The target is the HTH-type transcriptional regulator SinR from Clostridia, possibly a single domain of it.

Target sequence: MVGEALRLLRIFNGYKSAELAEKLGISQSYVSEIENNKKQPTMDILDKYASVFEMKKSTLLLFAEALENDVEAQNDKKQKVALAGMKLLKILERVGKFEDE

Starting nanobody, numbered sequentially along the chain: QVQLVESGGGLVQAGGSLRLSCAASGYTFDYPIMGWFRQAPGKEREGVAAMNTNNGNTLYADSVKGRFTISRDKGKNTVYLQMDSLKPEDTATYYCAAMRYIFAPPSLHQWGQGTQVTVSS

Here is the predicted structure of the unmutated complex.
Amino acid sequence: MVGEALRLLRIFNGYKSAELAEKLGISQSYVSEIENNKKQPTMDILDKYASVFEMKKSTLLLFAEALENDVEAQNDKKQKVALAGMKLLKILERVGKFEDE
Amino acid sequence: QVQLVESGGGLVQAGGSLRLSCAASGYTFDYPIMGWFRQAPGKEREGVAAMNTNNGNTLYADSVKGRFTISRDKGKNTVYLQMDSLKPEDTATYYCAAMRYIFAPPSLHQWGQGTQVTVSS
Repeated sequence: MVGEALRLLRIFNGYKSAELAEKLGISQSYVSEIENNKKQPTMDILDKYASVFEMKKSTLLLFAEALENDVEAQNDKKQKVALAGMKLLKILERVGKFEDE
Repeated sequence: QVQLVESGGGLVQAGGSLRLSCAASGYTFDYPIMGWFRQAPGKEREGVAAMNTNNGNTLYADSVKGRFTISRDKGKNTVYLQMDSLKPEDTATYYCAAMRYIFAPPSLHQWGQGTQVTVSS
């Protein structure tokens, strides 16, 4: 399910697949395969995703876990995006507090 | 370099409404995401709402969904937070933020000075 979290991050930030692929240094088809869960990203690729979005890899994985728990209860694509966005804001709250340290 | 100026805070009775404004100036192109955070005394700062101003995608915290609406003035770099059906637990200092990436560390965001919202019962 990390693929859906990575897809939603891309979409919310307004990147096309090709644009993100260039930033990651991988092919557009590989981005598509990762996002559709046809291939699991390596830890190196996850580090590149985290670097592109200027976040910790642990934050990315926390988002993916939270998304999996809530999104699977929803069948509406628009509802899934809105719910994932609410989880992003909740995770941002936690990151903001610890970044002050 | 981006400067953010919040306005619209104040005292309001429960059930009432307020509209916060955040005017951005300077190099706003690099900060496509604008949003609102809040912090009550003794609590952690929490996200309230955010918008990617390039594509219109919006995000809301569970606690404000259906009551708050983030919007923007397309002709100006101004975002608004319409707060309806206000509750005492909405009492907080509200901060506007301009963000390149929503999960970036807060030190990389541009922050306003904050505006106080107080909801009396």

Every structure and every binding effect described here comes from computation; none of it has been measured at the bench.

So here's the deal with the F103N variant, a substitution in CDR3: it is predicted to bind the target worse. In the starting design, the binder's F103 sits against the target's L9, M55, T59 and F63, a largely nonpolar setting. The model finds no placement for N103 that can be trusted, so its contacts can't be read. A plausible reason is that asparagine's polar side chain suits those surroundings poorly. The starting design remains the current lead.

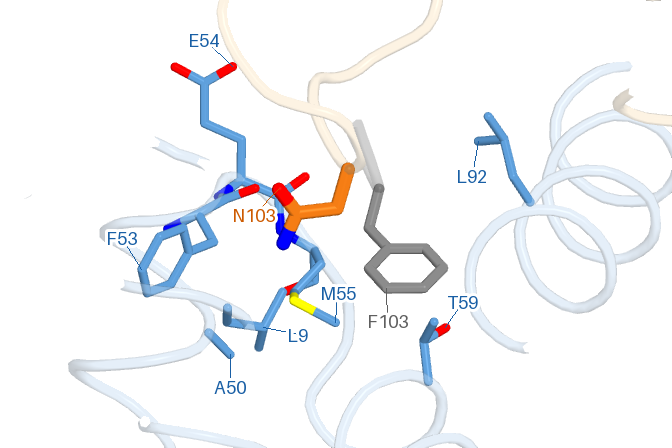
F103N, with the old side chain in gray, the new one in orange and target residues including L9, M55 and T59 in blue, the variant laid onto the earlier design's pose. In every panel, a dashed line is a polar contact in that particular model; the text counts only contacts that most of the models share.

Predicted affinity for the F103L variant goes up. L103 keeps the binder's contact with the target's M55 and F63 and adds L88, while giving up L9 and T59. Nearby, the binder's Y101 now also rests on the target's N13. Leucine is still nonpolar but smaller than phenylalanine, which probably lets it fit this part of the target better. F103L is carried forward as the current lead.

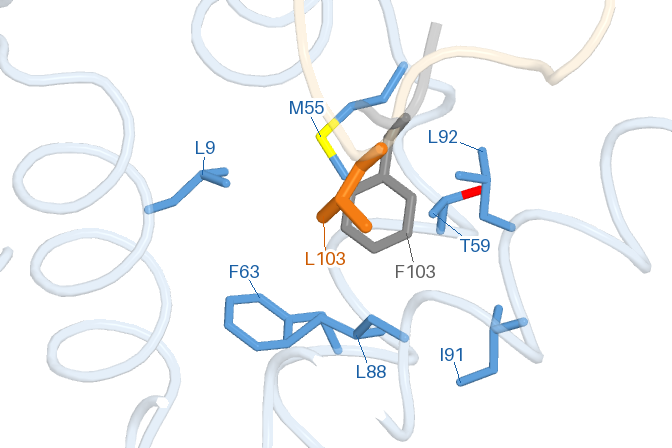
F103L beside the target's L9, M55, T59, F63, L88, I91 and L92.

Variant N55T, N57L, a double substitution in CDR2, scored against the target: a predicted gain in affinity. N57 touches only the target's F12, whereas L57 reaches I11, F12 and V81. At the neighboring position, N55 has light contact with target residues I11 through G14, and T55 merely grazes G14. The binder's I33 also lets go of F12. Leucine's nonpolar side chain is a likely match for the three residues it meets, but the two changes arrive together and can't be credited separately. Both join the current lead.

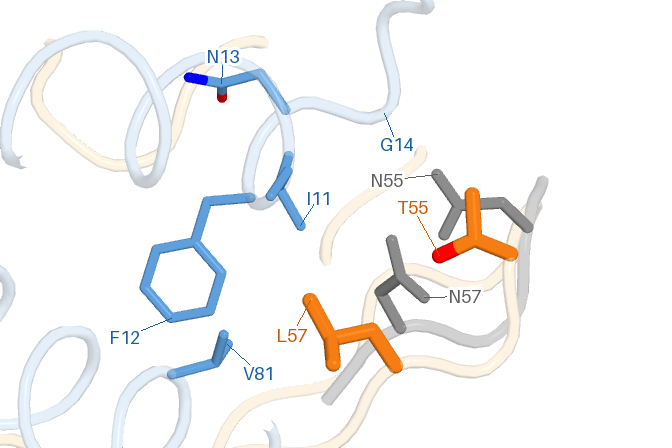
N55T and N57L beside the target's I11, F12, N13, G14 and V81.

Under the P105T variant, in CDR3, interaction with the target is predicted to be essentially unaffected. P105 lies against the target's E99. T105 stays there and adds hydrogen bonds to E54, one between the two backbones and one from its own side chain to the E54 backbone. On paper that looks like a gain, and the contacts don't explain why it isn't one. The current lead keeps its proline.

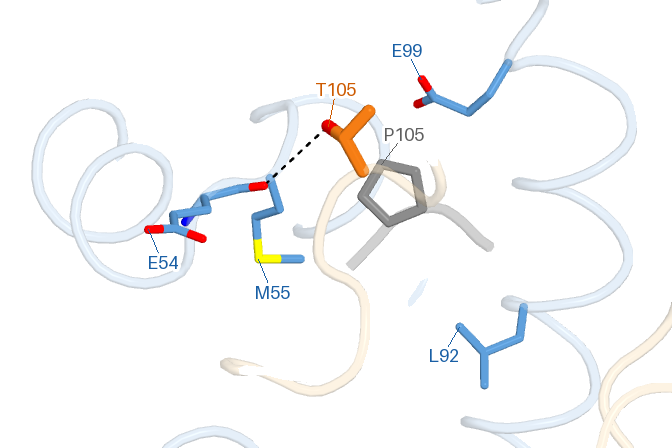
P105T beside the target's E54, M55, L92 and E99.

The binder bearing A50M, in CDR2, is predicted to engage the target far more tightly than the current lead does. The binder's A50 has no lasting contact with the target; M50 reaches the target's L89. Farther along, the binder's P106 picks up contact with E99. The likely reason is size: methionine is long and nonpolar, so it can meet a leucine that alanine is too short to touch. A50M becomes part of the current lead.

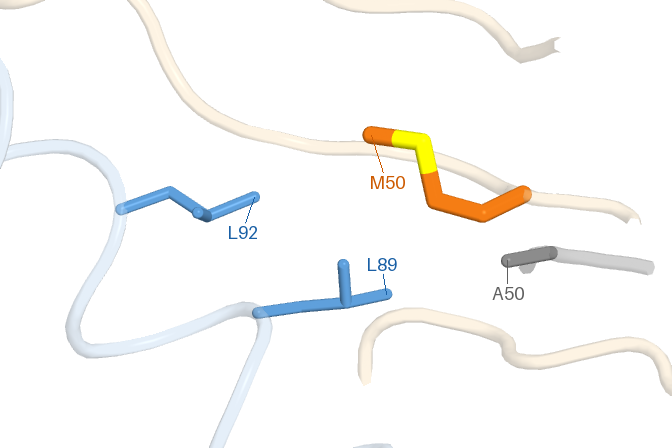
A50M in the binder beside the target's L89 and L92.

So here's the deal with the R100H variant, in CDR3: it is predicted to bind the target worse. The binder's R100 forms a salt bridge with the target's E54. H100 only brushes E54 and N13. Arginine carries a full positive charge and histidine is mostly neutral at ordinary pH, so the weaker pairing with an acidic residue is a reasonable explanation. R100 stays in the current lead.

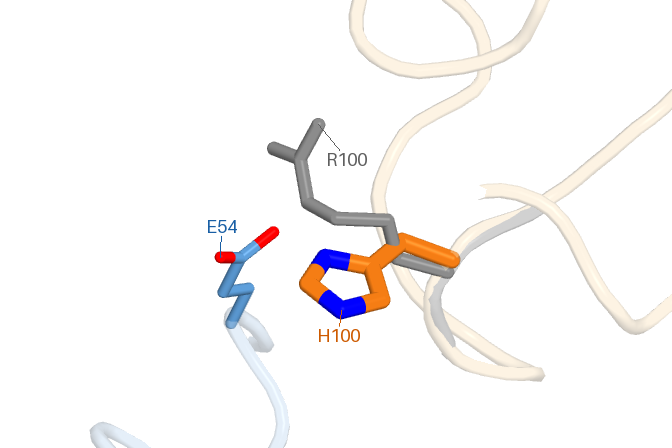
R100H beside the target's E54.

Predicted affinity for the I102M variant goes down. Before the change, the binder's I102 touches the target's L88 and its backbone hydrogen bonds to N13. M102 keeps both and adds F12, and R100 now also lies against E54. In exchange, the binder's I33 loses N13 and A104 loses E54. Methionine's longer side chain may be disturbing these neighbors, though that is only an inference. The current lead doesn't change.

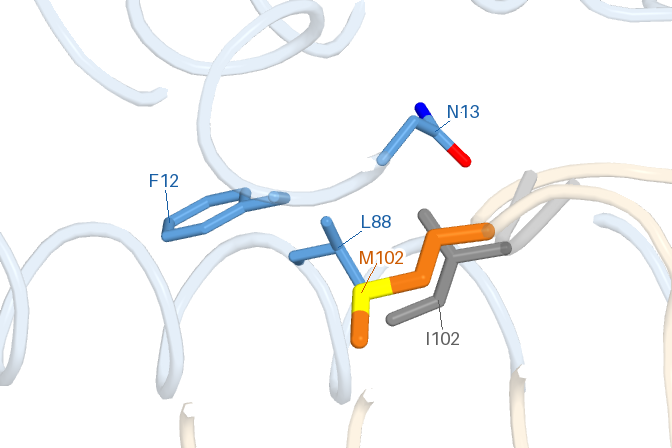
I102M beside the target's F12, N13 and L88.

Variant I33V, in CDR1, scored against the target: a large predicted loss in affinity. The binder's I33 rests on the target's N13, and V33 scarcely reaches it. The binder's A104 also comes away from E54. Valine is the smaller side chain, which fits the lost contact, but a drop this big is more than these contacts account for. I33 stays.

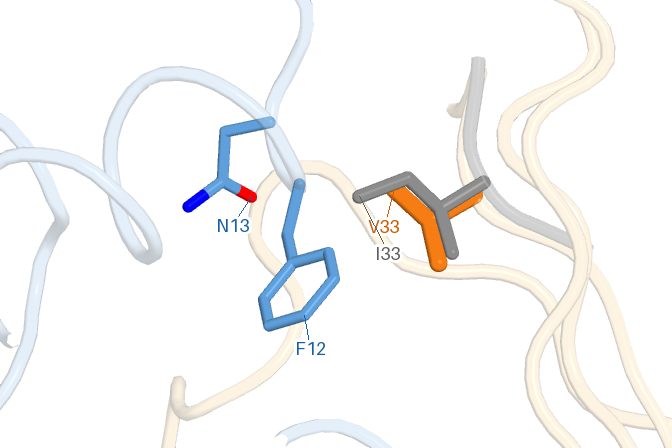
I33V beside the target's F12 and N13.

Under the Y101L variant, in CDR3, interaction with the target is predicted to be strongly disfavored. The binder's Y101 lies against the target's N13, Y15, F53 and E54, and also hydrogen bonds to Y15. L101 still touches all four residues but loses the hydrogen bond. I102 gains F12, while I33 loses N13. Leucine has neither an aromatic ring nor a hydroxyl, and that is probably what hurts. The current lead keeps its tyrosine.

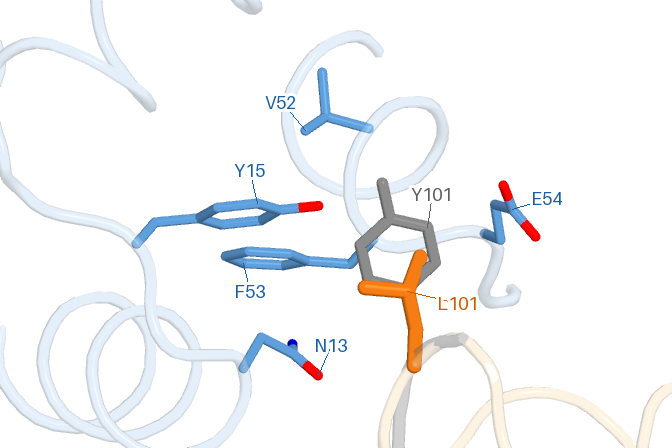
Y101L beside the target's N13, Y15, V52, F53 and E54.

The binder bearing L103P and S107M, both in CDR3, is predicted to engage the target far less tightly than the current lead does. In the lead, L103 is surrounded by the target's M55, T59, F63, L88 and I91, and S107 hydrogen bonds to E99 through both its backbone and its side chain. Neither new residue gets a placement worth trusting. Methionine's side chain can't replace serine's hydrogen bond, but the pair doesn't show which change does the harm. Neither is kept.

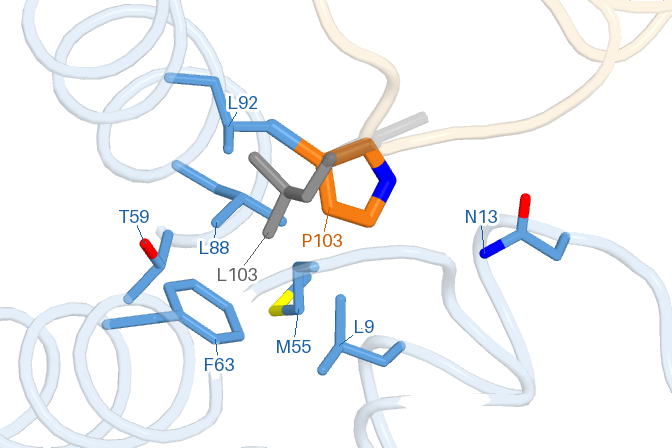
L103P beside target residues including M55, T59, F63 and L88.

So here's the deal with the Y101G, P105T variant: it is predicted to bind the target far worse. G101 only skims the target's N13, so nearly everything Y101 offers is gone. T105 hydrogen bonds to E54 again, but S107 loses both of its bonds to E99 and I33 loses N13. I102 gains F12 and N13, and L103 gains L9. P105T alone came out about even on an earlier lead, so suspicion falls on glycine, which has no side chain to offer, though the pair doesn't prove it. The current lead stands.

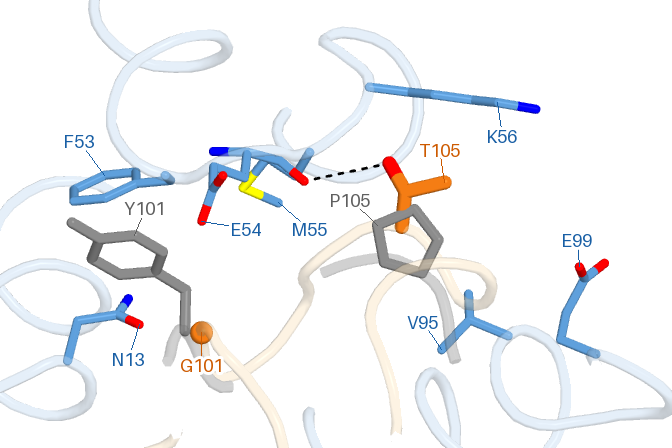
Y101G and P105T beside target residues including N13, F53, E54 and E99.

Predicted affinity for the Y101E variant drops sharply. E101 has no lasting contact with the target, so the binder loses tyrosine's contacts with N13, Y15, F53 and E54 along with the hydrogen bond to Y15. I102 picks up F12, which doesn't make up for it. Glutamate, like leucine and glycine, lacks an aromatic ring, and its negative charge is probably unwelcome near E54. Y101 stays.

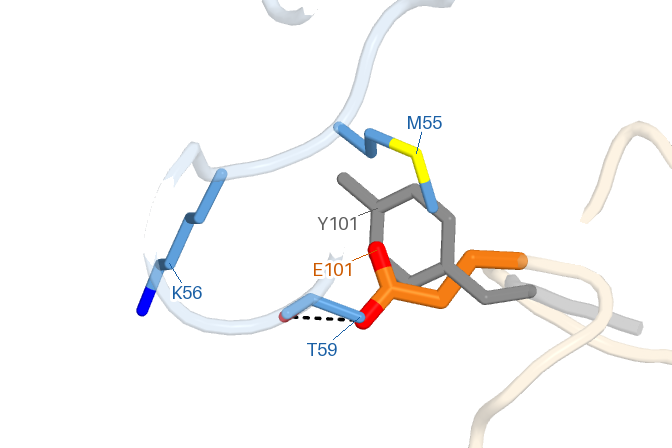
Y101E beside the target's M55, K56 and T59, with the old binder laid onto the new pose.

Variant A104P, in CDR3, scored against the target: a large predicted loss in affinity. The binder's A104 is a small residue resting on the target's E54. With proline there, the model gives no dependable placement, so the contacts can't say what goes wrong. The current lead keeps its alanine.

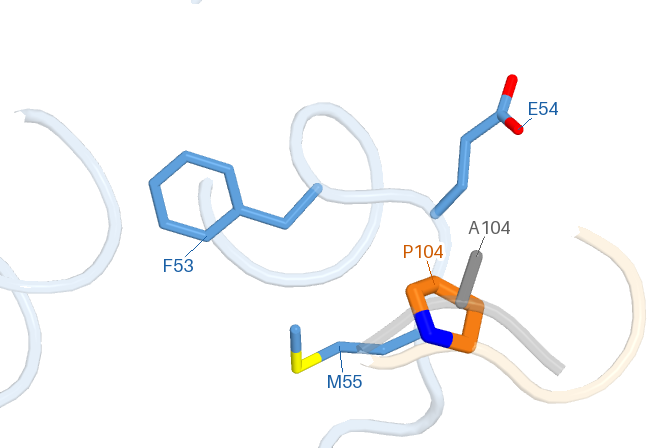
A104P beside the target's F53, E54 and M55.

Under the P105V variant, interaction with the target is predicted to be strongly disfavored. V105 gives up the target's E99 and only grazes E54. The whole pose moves as well: the binder's P106 loses G96, and S107 loses both hydrogen bonds to E99. Those polar losses probably matter more than the valine itself, though the contacts can't separate the two. P105 remains in the current lead.

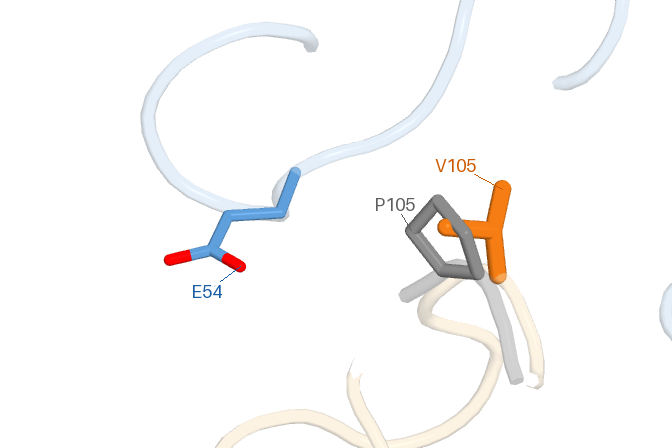
P105V beside the target's E54, with the old binder laid onto the new pose.

The binder bearing L59M, in CDR2, and R100W, in CDR3, is predicted to engage the target far less tightly than the current lead does. In the lead, L59 sits on the target's F12 and G85, and R100 forms its salt bridge with E54. Neither replacement has a reliable modelled position. Tryptophan carries no charge to pair with E54, a likely cost, but how much L59M contributes is unknown. Both original residues stay.

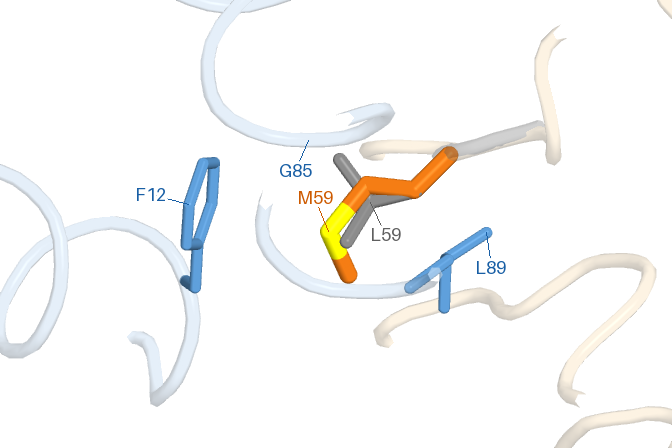
L59M beside the target's F12, G85 and L89, the variant laid onto the earlier design's pose.

So here's the deal with the N52I, L108H variant, which pairs a CDR2 change with a CDR3 change: it is predicted to bind the target better. The side chain of N52 hydrogen bonds to the backbone of the target's F12 and N13; I52 trades that for nonpolar contact with F12. L108 hardly meets E54, while H108 hydrogen bonds to it and lies against it. The binder's N54 gains a hydrogen bond to the G14 backbone, and I102 gains F12. There are losses too: L57 leaves I11, Y101 leaves N13, and R100 loses its salt bridge with E54. Histidine's polarity plausibly suits E54, but the credit can't be divided. Both substitutions enter the current lead.

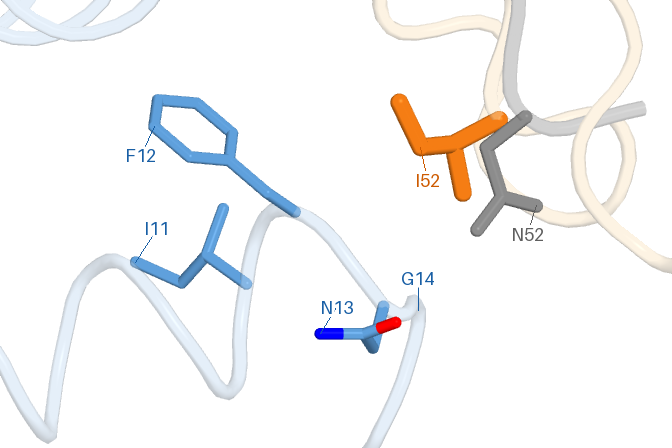
N52I beside the target's I11, F12, N13 and G14.

Predicted affinity for the L103F variant goes down. F103 actually touches more of the target than L103 does, keeping M55, T59, F63, L88 and I91 and adding L9 and L92. M50 also gains L92, and Y101 regains its hydrogen bond to Y15. Yet I102 loses F12, A104 loses E54, and the binder's E44 moves away from the like-charged E93. Phenylalanine's extra bulk may be crowding its neighbors. Leucine stays in the current lead.

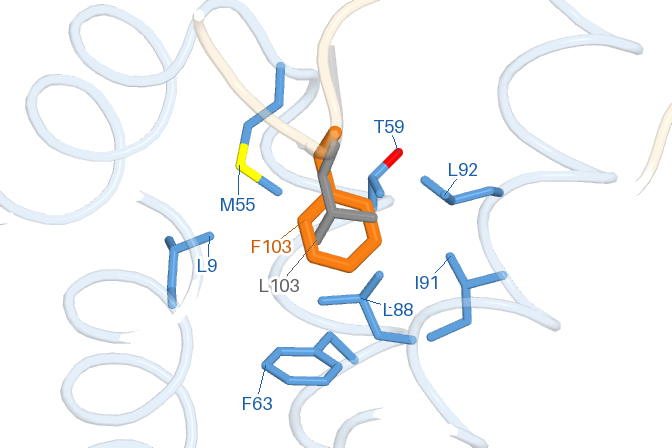
L103F beside the target's L9, M55, T59, F63, L88, I91 and L92.

Variant I33K, L59R, scored against the target: a large predicted loss in affinity. K33 leaves the target's N13 for L92. R59 gives up F12 and G85 for L89 and a salt bridge with E93. The pose shifts, bringing I52 onto L89 and returning Y101 to N13 and to its hydrogen bond with Y15, while F37 loses L92 and E44 loses E93. Putting charge where nonpolar side chains sat is a likely cost that one salt bridge doesn't repay, though the two changes can't be separated. Neither is adopted.

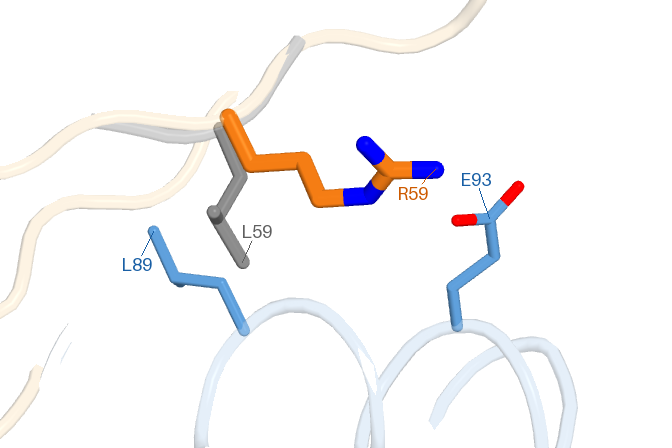
L59R beside the target's L89 and E93, with the old binder laid onto the new pose.

The best design overall is therefore the lead that carries A50M, N52I, N55T, N57L, F103L and L108H, and it is predicted to bind far better than the starting nanobody.

Final design: QVQLVESGGGLVQAGGSLRLSCAASGYTFDYPIMGWFRQAPGKEREGVAMMITNTGLTLYADSVKGRFTISRDKGKNTVYLQMDSLKPEDTATYYCAAMRYILAPPSHHQWGQGTQVTVSS

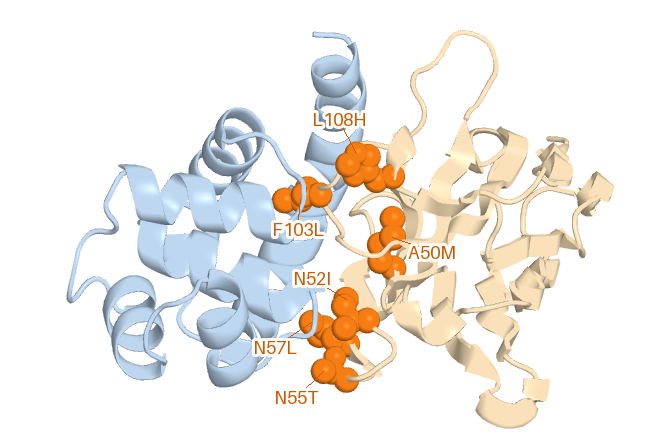
The whole final complex, with the target in pale blue, the binder in pale orange and the side chains that differ from the start as orange spheres.

What the predictions favor, then, is a nonpolar center with polar contacts around it. At position 103, leucine does better than phenylalanine in both backgrounds tried, and asparagine does worse than phenylalanine. Position 50 wants length, and methionine reaches the target's L89 where alanine can't. Leucine at 57 and isoleucine at 52 suit the surface around F12, though each arrived with a partner. Position 33 prefers isoleucine to valine, and 102 prefers it to methionine. Position 101 wants tyrosine: leucine and glutamate each cost a great deal, as did glycine alongside P105T.

Near the target's E54, the predictions favor arginine at 100 over histidine, and histidine at 108 looks useful, with its share of the credit unsettled. Alanine at 104 should not become proline. Position 105 tolerates threonine but not valine. S107, with its two hydrogen bonds to E99, looks worth keeping, though it was never tested alone. The things to avoid are a polar side chain at 103, added negative charge beside E54, and, more tentatively, positive charge at 33 or 59.